Mutating a nanobody against a bacteriophage protein

A leucine, flanked by phenylalanines, lay at the centre of a mostly helical site on the target, a bacteriophage protein. Charged side chains ringed this hydrophobic patch. All structures and binding effects described here were computed, not measured, and may be mistaken.

Target sequence: MNEKSNIGNIASGRRIAQCWYSATEYDQIKSVMDDGHKLPSRYEDWRAGAEQREDQVRRAGGTPVRIAFDLAEFRRFCAHFRVPLDADTRSKFAALKSQIDAEAGSEPGTGVH

Starting nanobody: EVQLVESGGGVVQPGGSLRLSCAASGFTISEYIMYWYRQAAGIERELIAYIFLAGSIKYVDSVKGRFTISRDNSENTMYLQMNSLRAEDTGLYYCARGDIELFLLPGSIKISKHWGQGTLVTVSS

Predicted starting complex, target first:
Amino acid sequence: MNEKSNIGNIASGRRIAQCWYSATEYDQIKSVMDDGHKLPSRYEDWRAGAEQREDQVRRAGGTPVRIAFDLAEFRRFCAHFRVPLDADTRSKFAALKSQIDAEAGSEPGTGVH
Amino acid sequence: EVQLVESGGGVVQPGGSLRLSCAASGFTISEYIMYWYRQAAGIERELIAYIFLAGSIKYVDSVKGRFTISRDNSENTMYLQMNSLRAEDTGLYYCARGDIELFLLPGSIKISKHWGQGTLVTVSS
């Protein structure tokens, strides 16, 4: 739920990013997170919830953005800012990547399949 | 003091190549997001490429396949190799360091930039 309040406050047209995991890396990603026990044990359950969050964003008039998650890159980000590997940090990481991609204009912050 | 000094600009024929340098001092280049921008006369600066903390590199479509960003950490310098230059590539080229501020408010991130002074690239027949 830790993203529920952000979704409920989405201004119309706002880009809302979330980290998008691959099925093959999900277990490894979950295992290294400080809050990994709060992530669904199955990738399919995580993915269903993530798709639900995208639907909620669309219904609120926003644009959901999938940010391909690179664990090594995320760990460097966390070390640089001295922040934990948790949901709040993952949300900030996704927002940063989305903001930079939007500035580039040609890559709308989705490269995940 | 943070400084960025661009060099390597010049006059070149269409189809030609140039290599720009962005020499950094006062900080370690690999610890930051580094950008290349360009500015044609009468137009706002446009982002053309960047390199993210982990070395992820992105290009805008208009330069993909022609420009290559790289860095040399031992020289604390970022480069932009520009090939197959066109008249529309003419402009003042800037490098920039991205300073990220993580706010307490959910979903808020601010990126401010520290700019170099630019190096002029002229592509003319």

Residues are numbered sequentially along each chain, not by an antibody scheme. The leucine was target Leu96, and the binder covered it with two of its binding loops, CDR2 and CDR3, while its framework met target Glu103 and Ala104. Each mutant was compared with its parent, the best design up to that point, beginning with the starting nanobody.

Y35N in CDR1 with A54R in CDR2 was predicted to be harmful. Binder Tyr35 had grazed target Ile100, and Ala54 had rested against target Glu73 and Arg76. A long, positive side chain may have fitted poorly beside Arg76, but the mutant could not be placed reliably on the target.

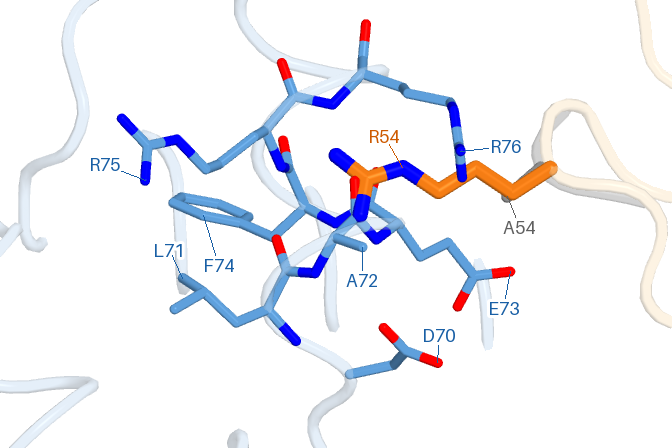
A54R overlaid on the parent's pose near target Glu73 and Arg76, with the old side chain gray, the new one orange and target residues blue. Here and below, any dashes link polar atoms that lie close in one sampled model; the text goes by what most predictions agree on, which may be fewer bonds.

Pairing Y35R with the CDR3 mutation G107D was also predicted to be harmful. Binder Gly107 had only brushed target Arg14 and Ala95. An aspartate could in principle pair with that arginine, but no dependable complex emerged to support the idea.

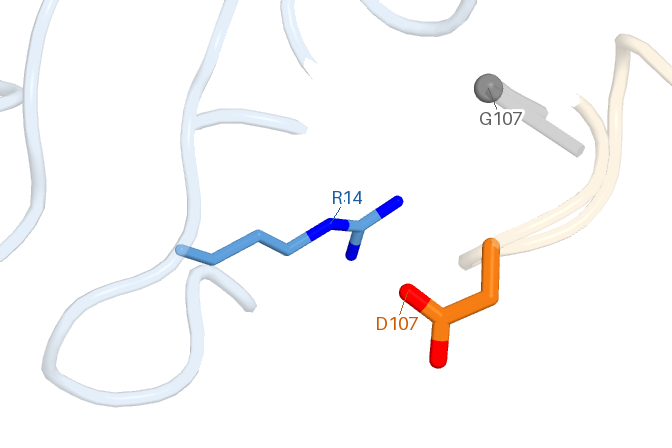
G107D overlaid on the parent's pose beside target Arg14.

For Y35R with A54Q, the prediction was again harmful, and the binder's position was uncertain. Every mutant so far had removed binder Tyr35, hinting that its ring mattered beyond its light contact, though it was never changed alone.

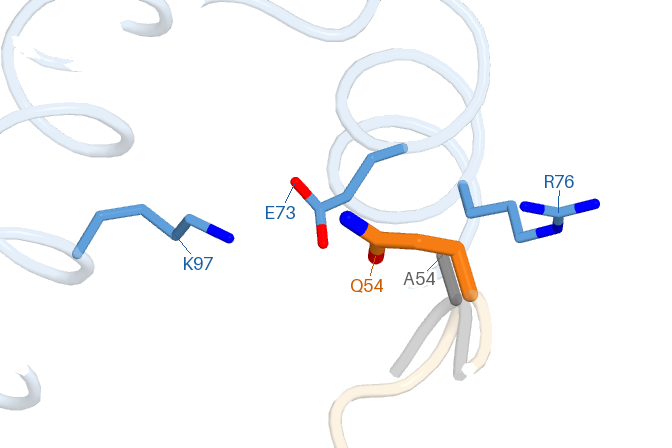
A54Q overlaid on the parent's pose among target Glu73, Arg76 and Lys97.

L105R and I109V, both in CDR3, were predicted to be helpful, and this mutant became the parent. Binder Leu105 had made no lasting contact, and the arginine just reached target Lys92. The shorter Val109 stopped packing against Lys92 but kept target Ala95 and Leu96, and it gained a backbone hydrogen bond to target Gln99. Trimming the side chain may have let the loop settle closer, although either mutation could have been responsible.

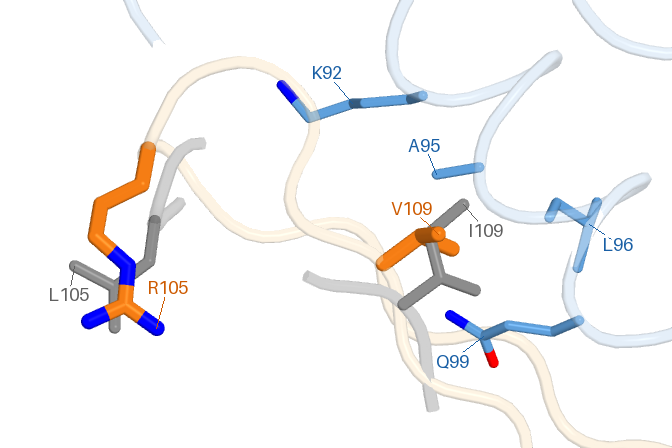
I109V and L105R with target Lys92, Ala95, Leu96 and Gln99.

F52M in CDR2 with I100V in CDR3 was predicted to be very helpful, and both were carried into the new parent. Binder Phe52 had spread across target Glu73, Phe93, Leu96, Lys97 and Ile100, whereas methionine kept only Glu73 and Lys97. Binder Val100 held target Phe81 and Leu96, as isoleucine had. Binder Leu53 left target Phe77, but backbone hydrogen bonds formed from Leu53 and Ala54 to target Glu73, and from binder Ser30 to target Arg76. Less bulk over the hydrophobic patch plausibly let the loops reach its polar rim.

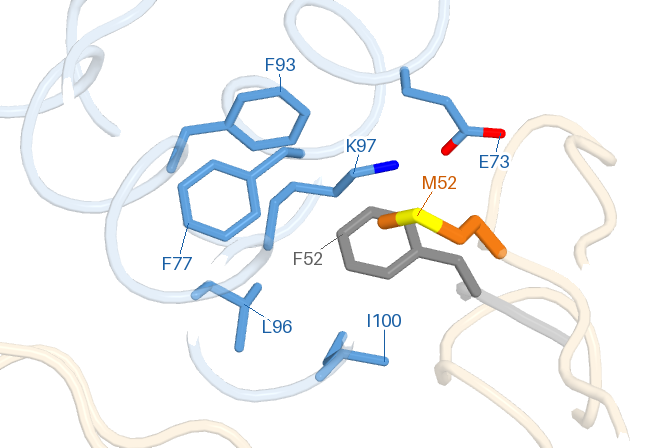
F52M with target Glu73, Phe93, Leu96, Lys97 and Ile100.

The reversion V100I, together with S112G in CDR3, was predicted to be very harmful. Binder Val100 had sat against target Phe81 and Leu96, while Ser112 had no regular partner. With no reliable model of the complex, added bulk and a looser backbone were both possible causes.

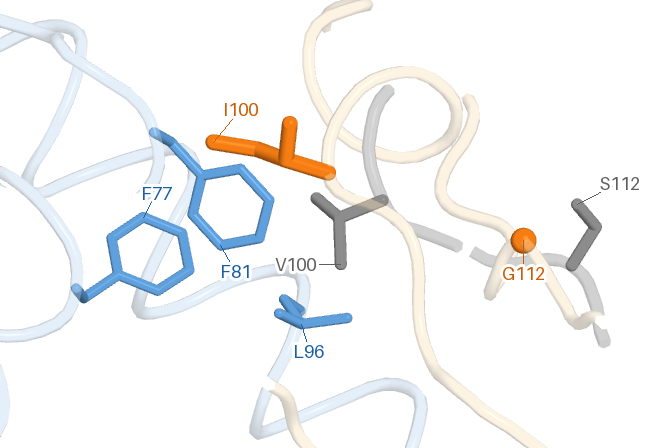
V100I and S112G with target Phe77, Phe81 and Leu96.

Combining V100I with G98A, also in CDR3, was expected to be harmful. Neither residue at binder position 98 held a contact, and the isoleucine kept valine's partners. However, the backbone bonds from binder Ser30 to target Arg76 and from Leu53 to target Glu73 disappeared, as did Met52's packing against target Lys97. Small additions to CDR3 seemed able to displace the other loops.

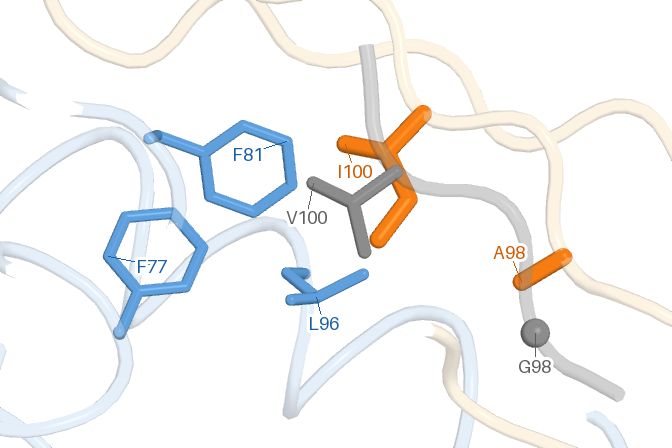
V100I and G98A with target Phe77, Phe81 and Leu96.

E31D in CDR1 with V100I came out as very harmful in the prediction. Binder Asp31 stayed against target His80 and added a salt bridge to Arg76, while the isoleucine added target Phe77. Hydrogen bonds were lost from binder Gly55, Ser56 and Gly107 to target Glu73, Asp70 and Asp88, respectively. The new contacts apparently did not make up for them.

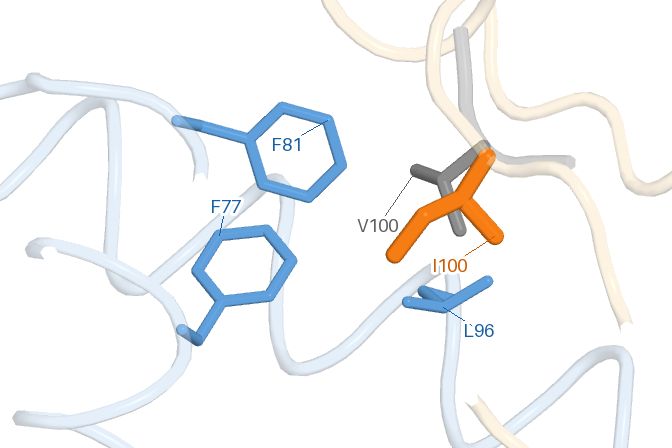
V100I beside target Phe77, Phe81 and Leu96.

The CDR3 pair G107D and I111L was predicted to be highly harmful. In this parent, Gly107 made a backbone hydrogen bond to target Asp88, and Ile111 lay against target Leu96 and Ile100. Repulsion between the aspartates or leucine's different branching could have mattered, but the mutant's placement was too uncertain to tell.

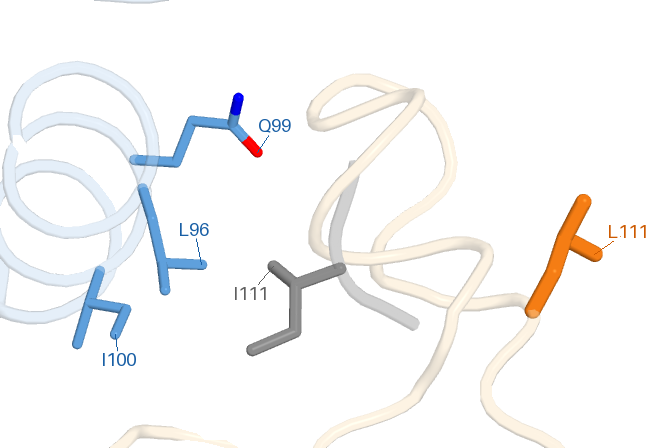
I111L overlaid on the parent's pose near target Leu96, Gln99 and Ile100.

Y35L with I111F was likewise computed to be very harmful, and it gave no trustworthy complex. Both original binder side chains had bordered target Ile100, so removing one ring and adding another may have spoiled the fit along that helix.

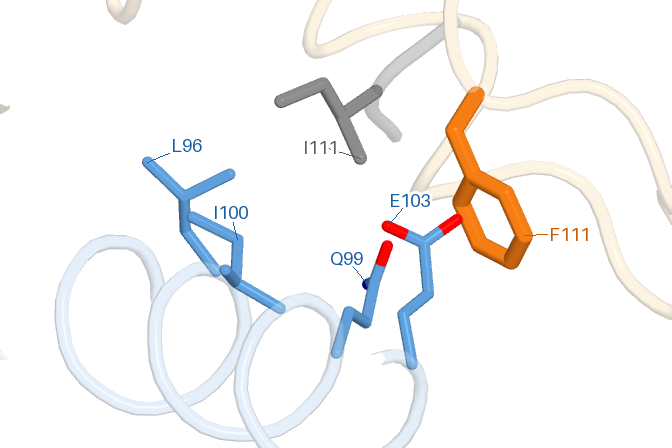
I111F overlaid on the parent's pose near target Leu96, Gln99, Ile100 and Glu103.

M52F, combined with K110P in CDR3, was predicted to be very harmful. Binder Met52 had lain against target Glu73 and Lys97, and Lys110 had skimmed target Gln99. The new contacts could not be established. The restored ring may have crowded CDR2, or proline may have distorted the backbone between binder Val109 and Ile111.

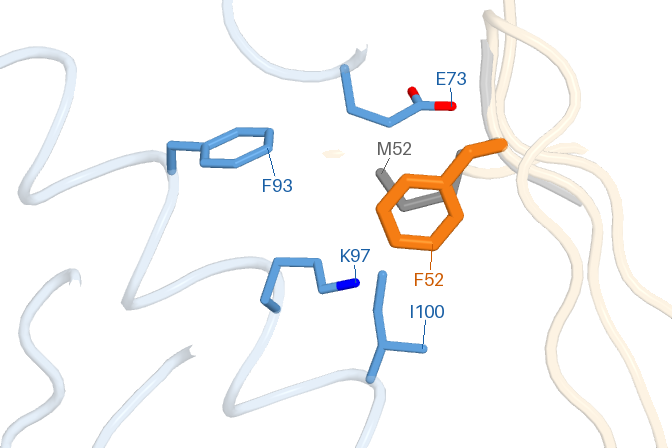
M52F overlaid on the parent's pose among target Glu73, Phe93, Lys97 and Ile100.

L53P in CDR2 with the reversion R105L had a strongly harmful predicted effect. Binder Leu53 had packed against target Arg76 and His80 and made a backbone hydrogen bond to Glu73. Proline, which has no backbone NH, merely grazed Arg76, and binder Ser30 and Ala54 lost their backbone bonds too. Binder position 105 touched the target only lightly with either residue, making proline the likelier cause.

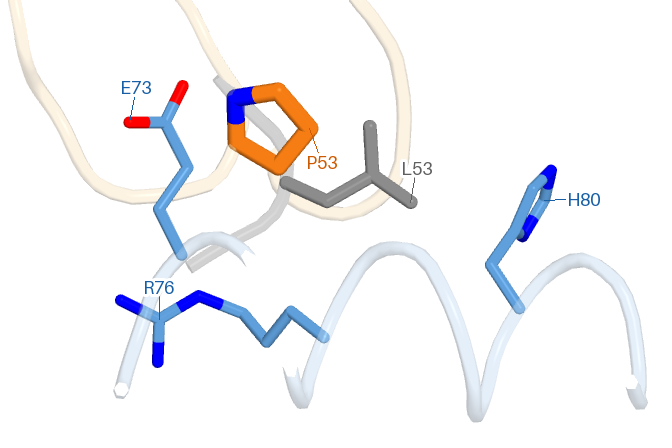
L53P with target Glu73, Arg76 and His80.

S56I in CDR2 with R105P was predicted to be very harmful. Binder Ser56 had hydrogen-bonded to target Asp70 and Glu73, whereas isoleucine, lacking a hydroxyl, only packed against Glu73. Binder Pro105 still brushed target Lys92, whose backbone bond shifted from binder Phe103 to Leu102. A hydrophobic group probably suited the acidic pair poorly.

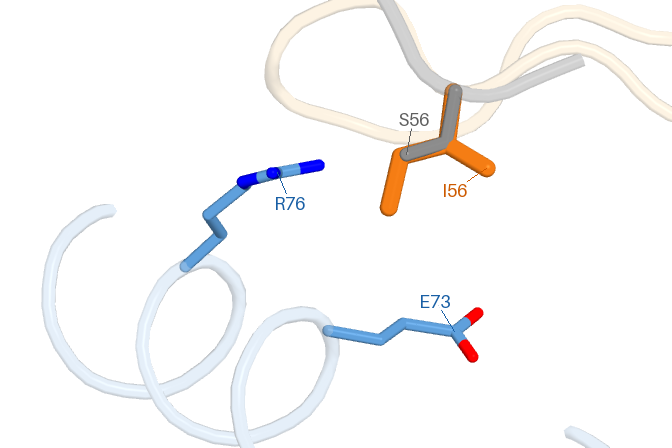
S56I near target Glu73 and Arg76, with the parent overlaid on the mutant's pose.

For E31D with V100T, the modelled effect was very harmful. Binder Asp31 again formed a salt bridge with target Arg76. Thr100 kept target Phe81 but lost Leu96, and binder Gly55 and Ser56 lost hydrogen bonds at the acidic pair. Threonine is shaped like valine, so its polarity may have been the problem, though E31D could have contributed.

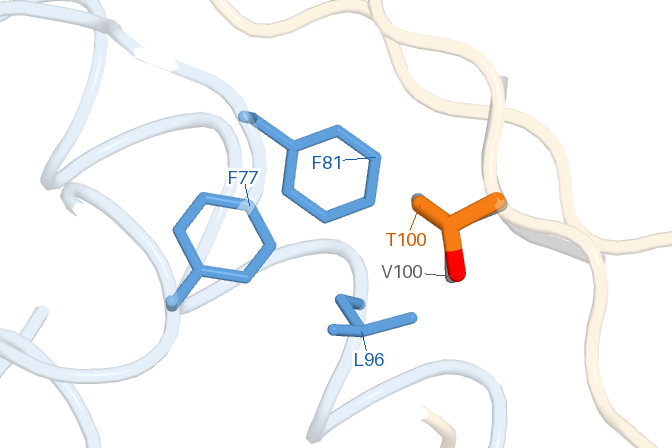
V100T beside target Phe77, Phe81 and Leu96.

G55A in CDR2 and S108D in CDR3 were together predicted to be very harmful. Binder Ala55 lost glycine's backbone bond to target Glu73, and the backbone bonds of binder Ser30 and Leu53 went with it. Binder position 108 grazed target Lys92 both before and after. The CDR2 turn may have needed a conformation that glycine adopts most easily.

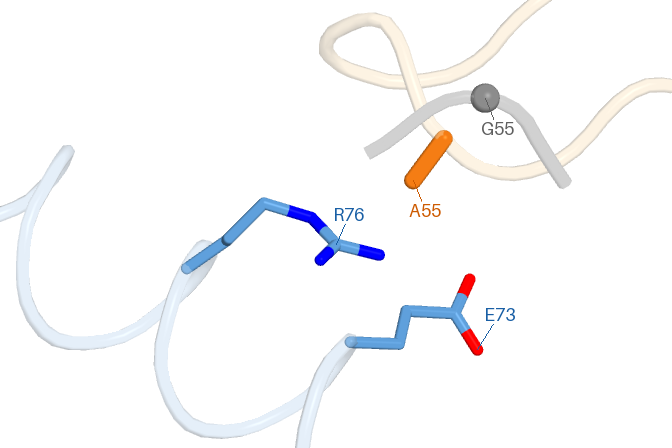
G55A with target Glu73 and Arg76.

Introducing L104D and V109W into CDR3 was expected to be highly harmful. Binder Val109 had nestled against target Lys92, Ala95 and Leu96, with a backbone bond to Gln99. Tryptophan kept only a faint contact with Gln99, suggesting that it was too large for the space. Binder Asp104 lost leucine's slight touch on Lys92, and Gly107 let go of target Asp88.

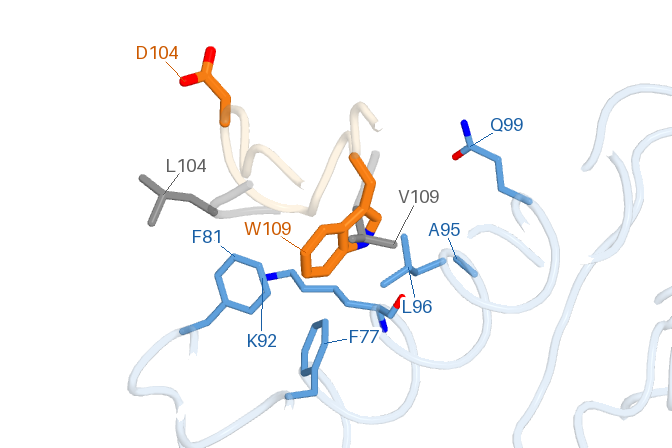
V109W and L104D with target Lys92, Ala95, Leu96 and Gln99.

E31D with G107I was predicted to be very harmful. Binder Asp31 traded packing against target His80 for the Arg76 salt bridge. Ile107 leaned on target Lys92 in place of glycine's bond to Asp88, and binder Phe103 and Val109 lost their backbone bonds. A branched side chain may have reshaped this part of CDR3.

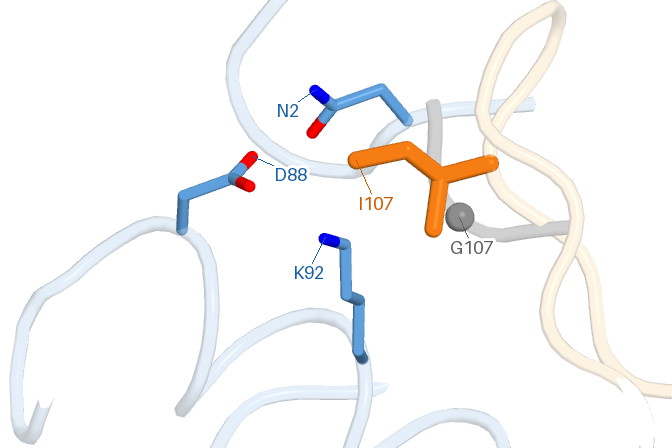
G107I near target Asn2, Asp88 and Lys92, with the parent overlaid on the mutant's pose.

E31A with S56T was also very harmful by prediction. Binder Ala31 exchanged packing against target His80 for a backbone bond to it. Thr56 retained a hydroxyl but scarcely reached target Asp70 and Glu73, so its extra methyl may have prevented serine's hydrogen-bonding geometry.

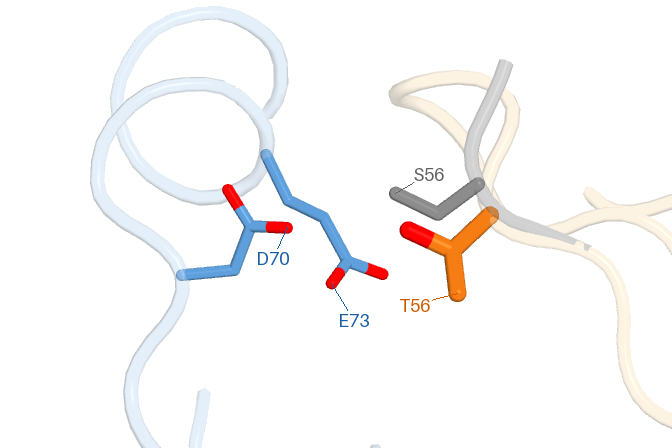
S56T with target Asp70 and Glu73.

S30K in CDR1 with F103Y in CDR3 was predicted to be strongly harmful. Binder Tyr103 preserved the backbone bond to target Lys92, but Lys30 lost serine's bond to target Arg76, perhaps through charge repulsion. Binder Leu53 moved from target Glu73 and Arg76 to Phe81, and Met52 from target Lys97 to Ile100, as though CDR2 had slid away from the rim.

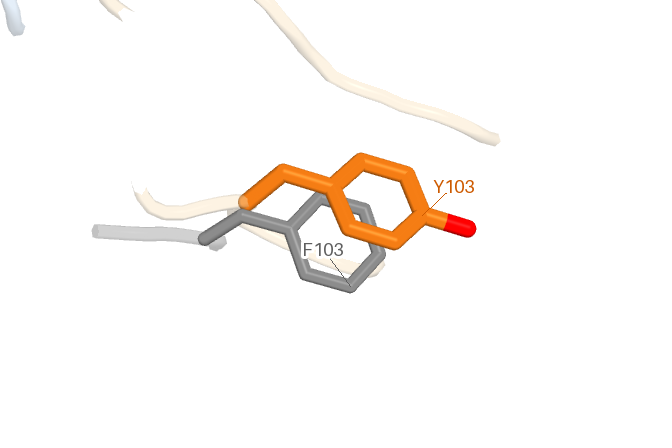
F103Y, with no target residue near enough to be drawn.

The best design overall carried F52M, I100V, L105R and I109V. It was predicted to bind far better than the starting nanobody, with moderate confidence in the modelled interface.

Final sequence: EVQLVESGGGVVQPGGSLRLSCAASGFTISEYIMYWYRQAAGIERELIAYIMLAGSIKYVDSVKGRFTISRDNSENTMYLQMNSLRAEDTGLYYCARGDVELFLRPGSVKISKHWGQGTLVTVSS

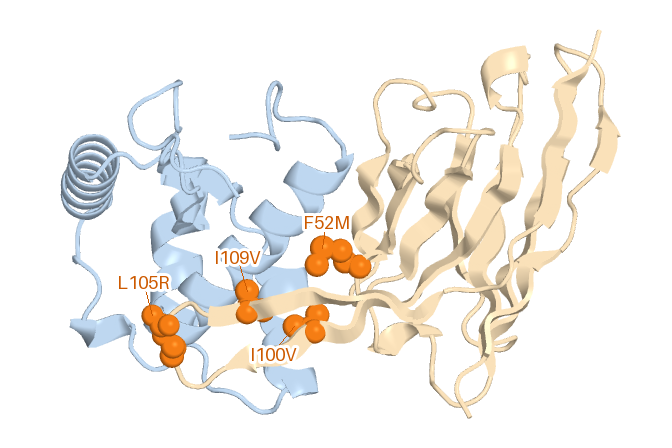
The final complex, with the target pale blue, the binder pale orange and the side chains that differ from the start as orange spheres.

The predictions favored compact hydrophobic side chains over the target's central patch. Binder Val100, Val109 and Ile111 surrounded target Leu96, and Leu102 covered target Phe77 and Phe81. At the rim they favored a close-fitting CDR2, with flexible Met52, backbone bonds from Leu53, Ala54 and Gly55 to target Glu73, and small, polar Ser56 bridging target Asp70 and Glu73. Binder Ser30 and Gly107 added backbone bonds to target Arg76 and Asp88. Polar contacts from binder Tyr37 and Lys113 to target Glu103, and from Tyr50 and Lys58 to target Asp101, were present but never tested.

The predictions disfavored extra bulk at binder positions 52, 100 and 109, replacing Tyr35, Gly55, Ser56, Gly107 or Ile111, and putting proline at position 53. Because mutations always came in pairs, each of these preferences remained an inference. The broader pattern favored side chains small enough to preserve the loops' hydrogen bonds, even over designs that offered a new salt bridge or extra packing.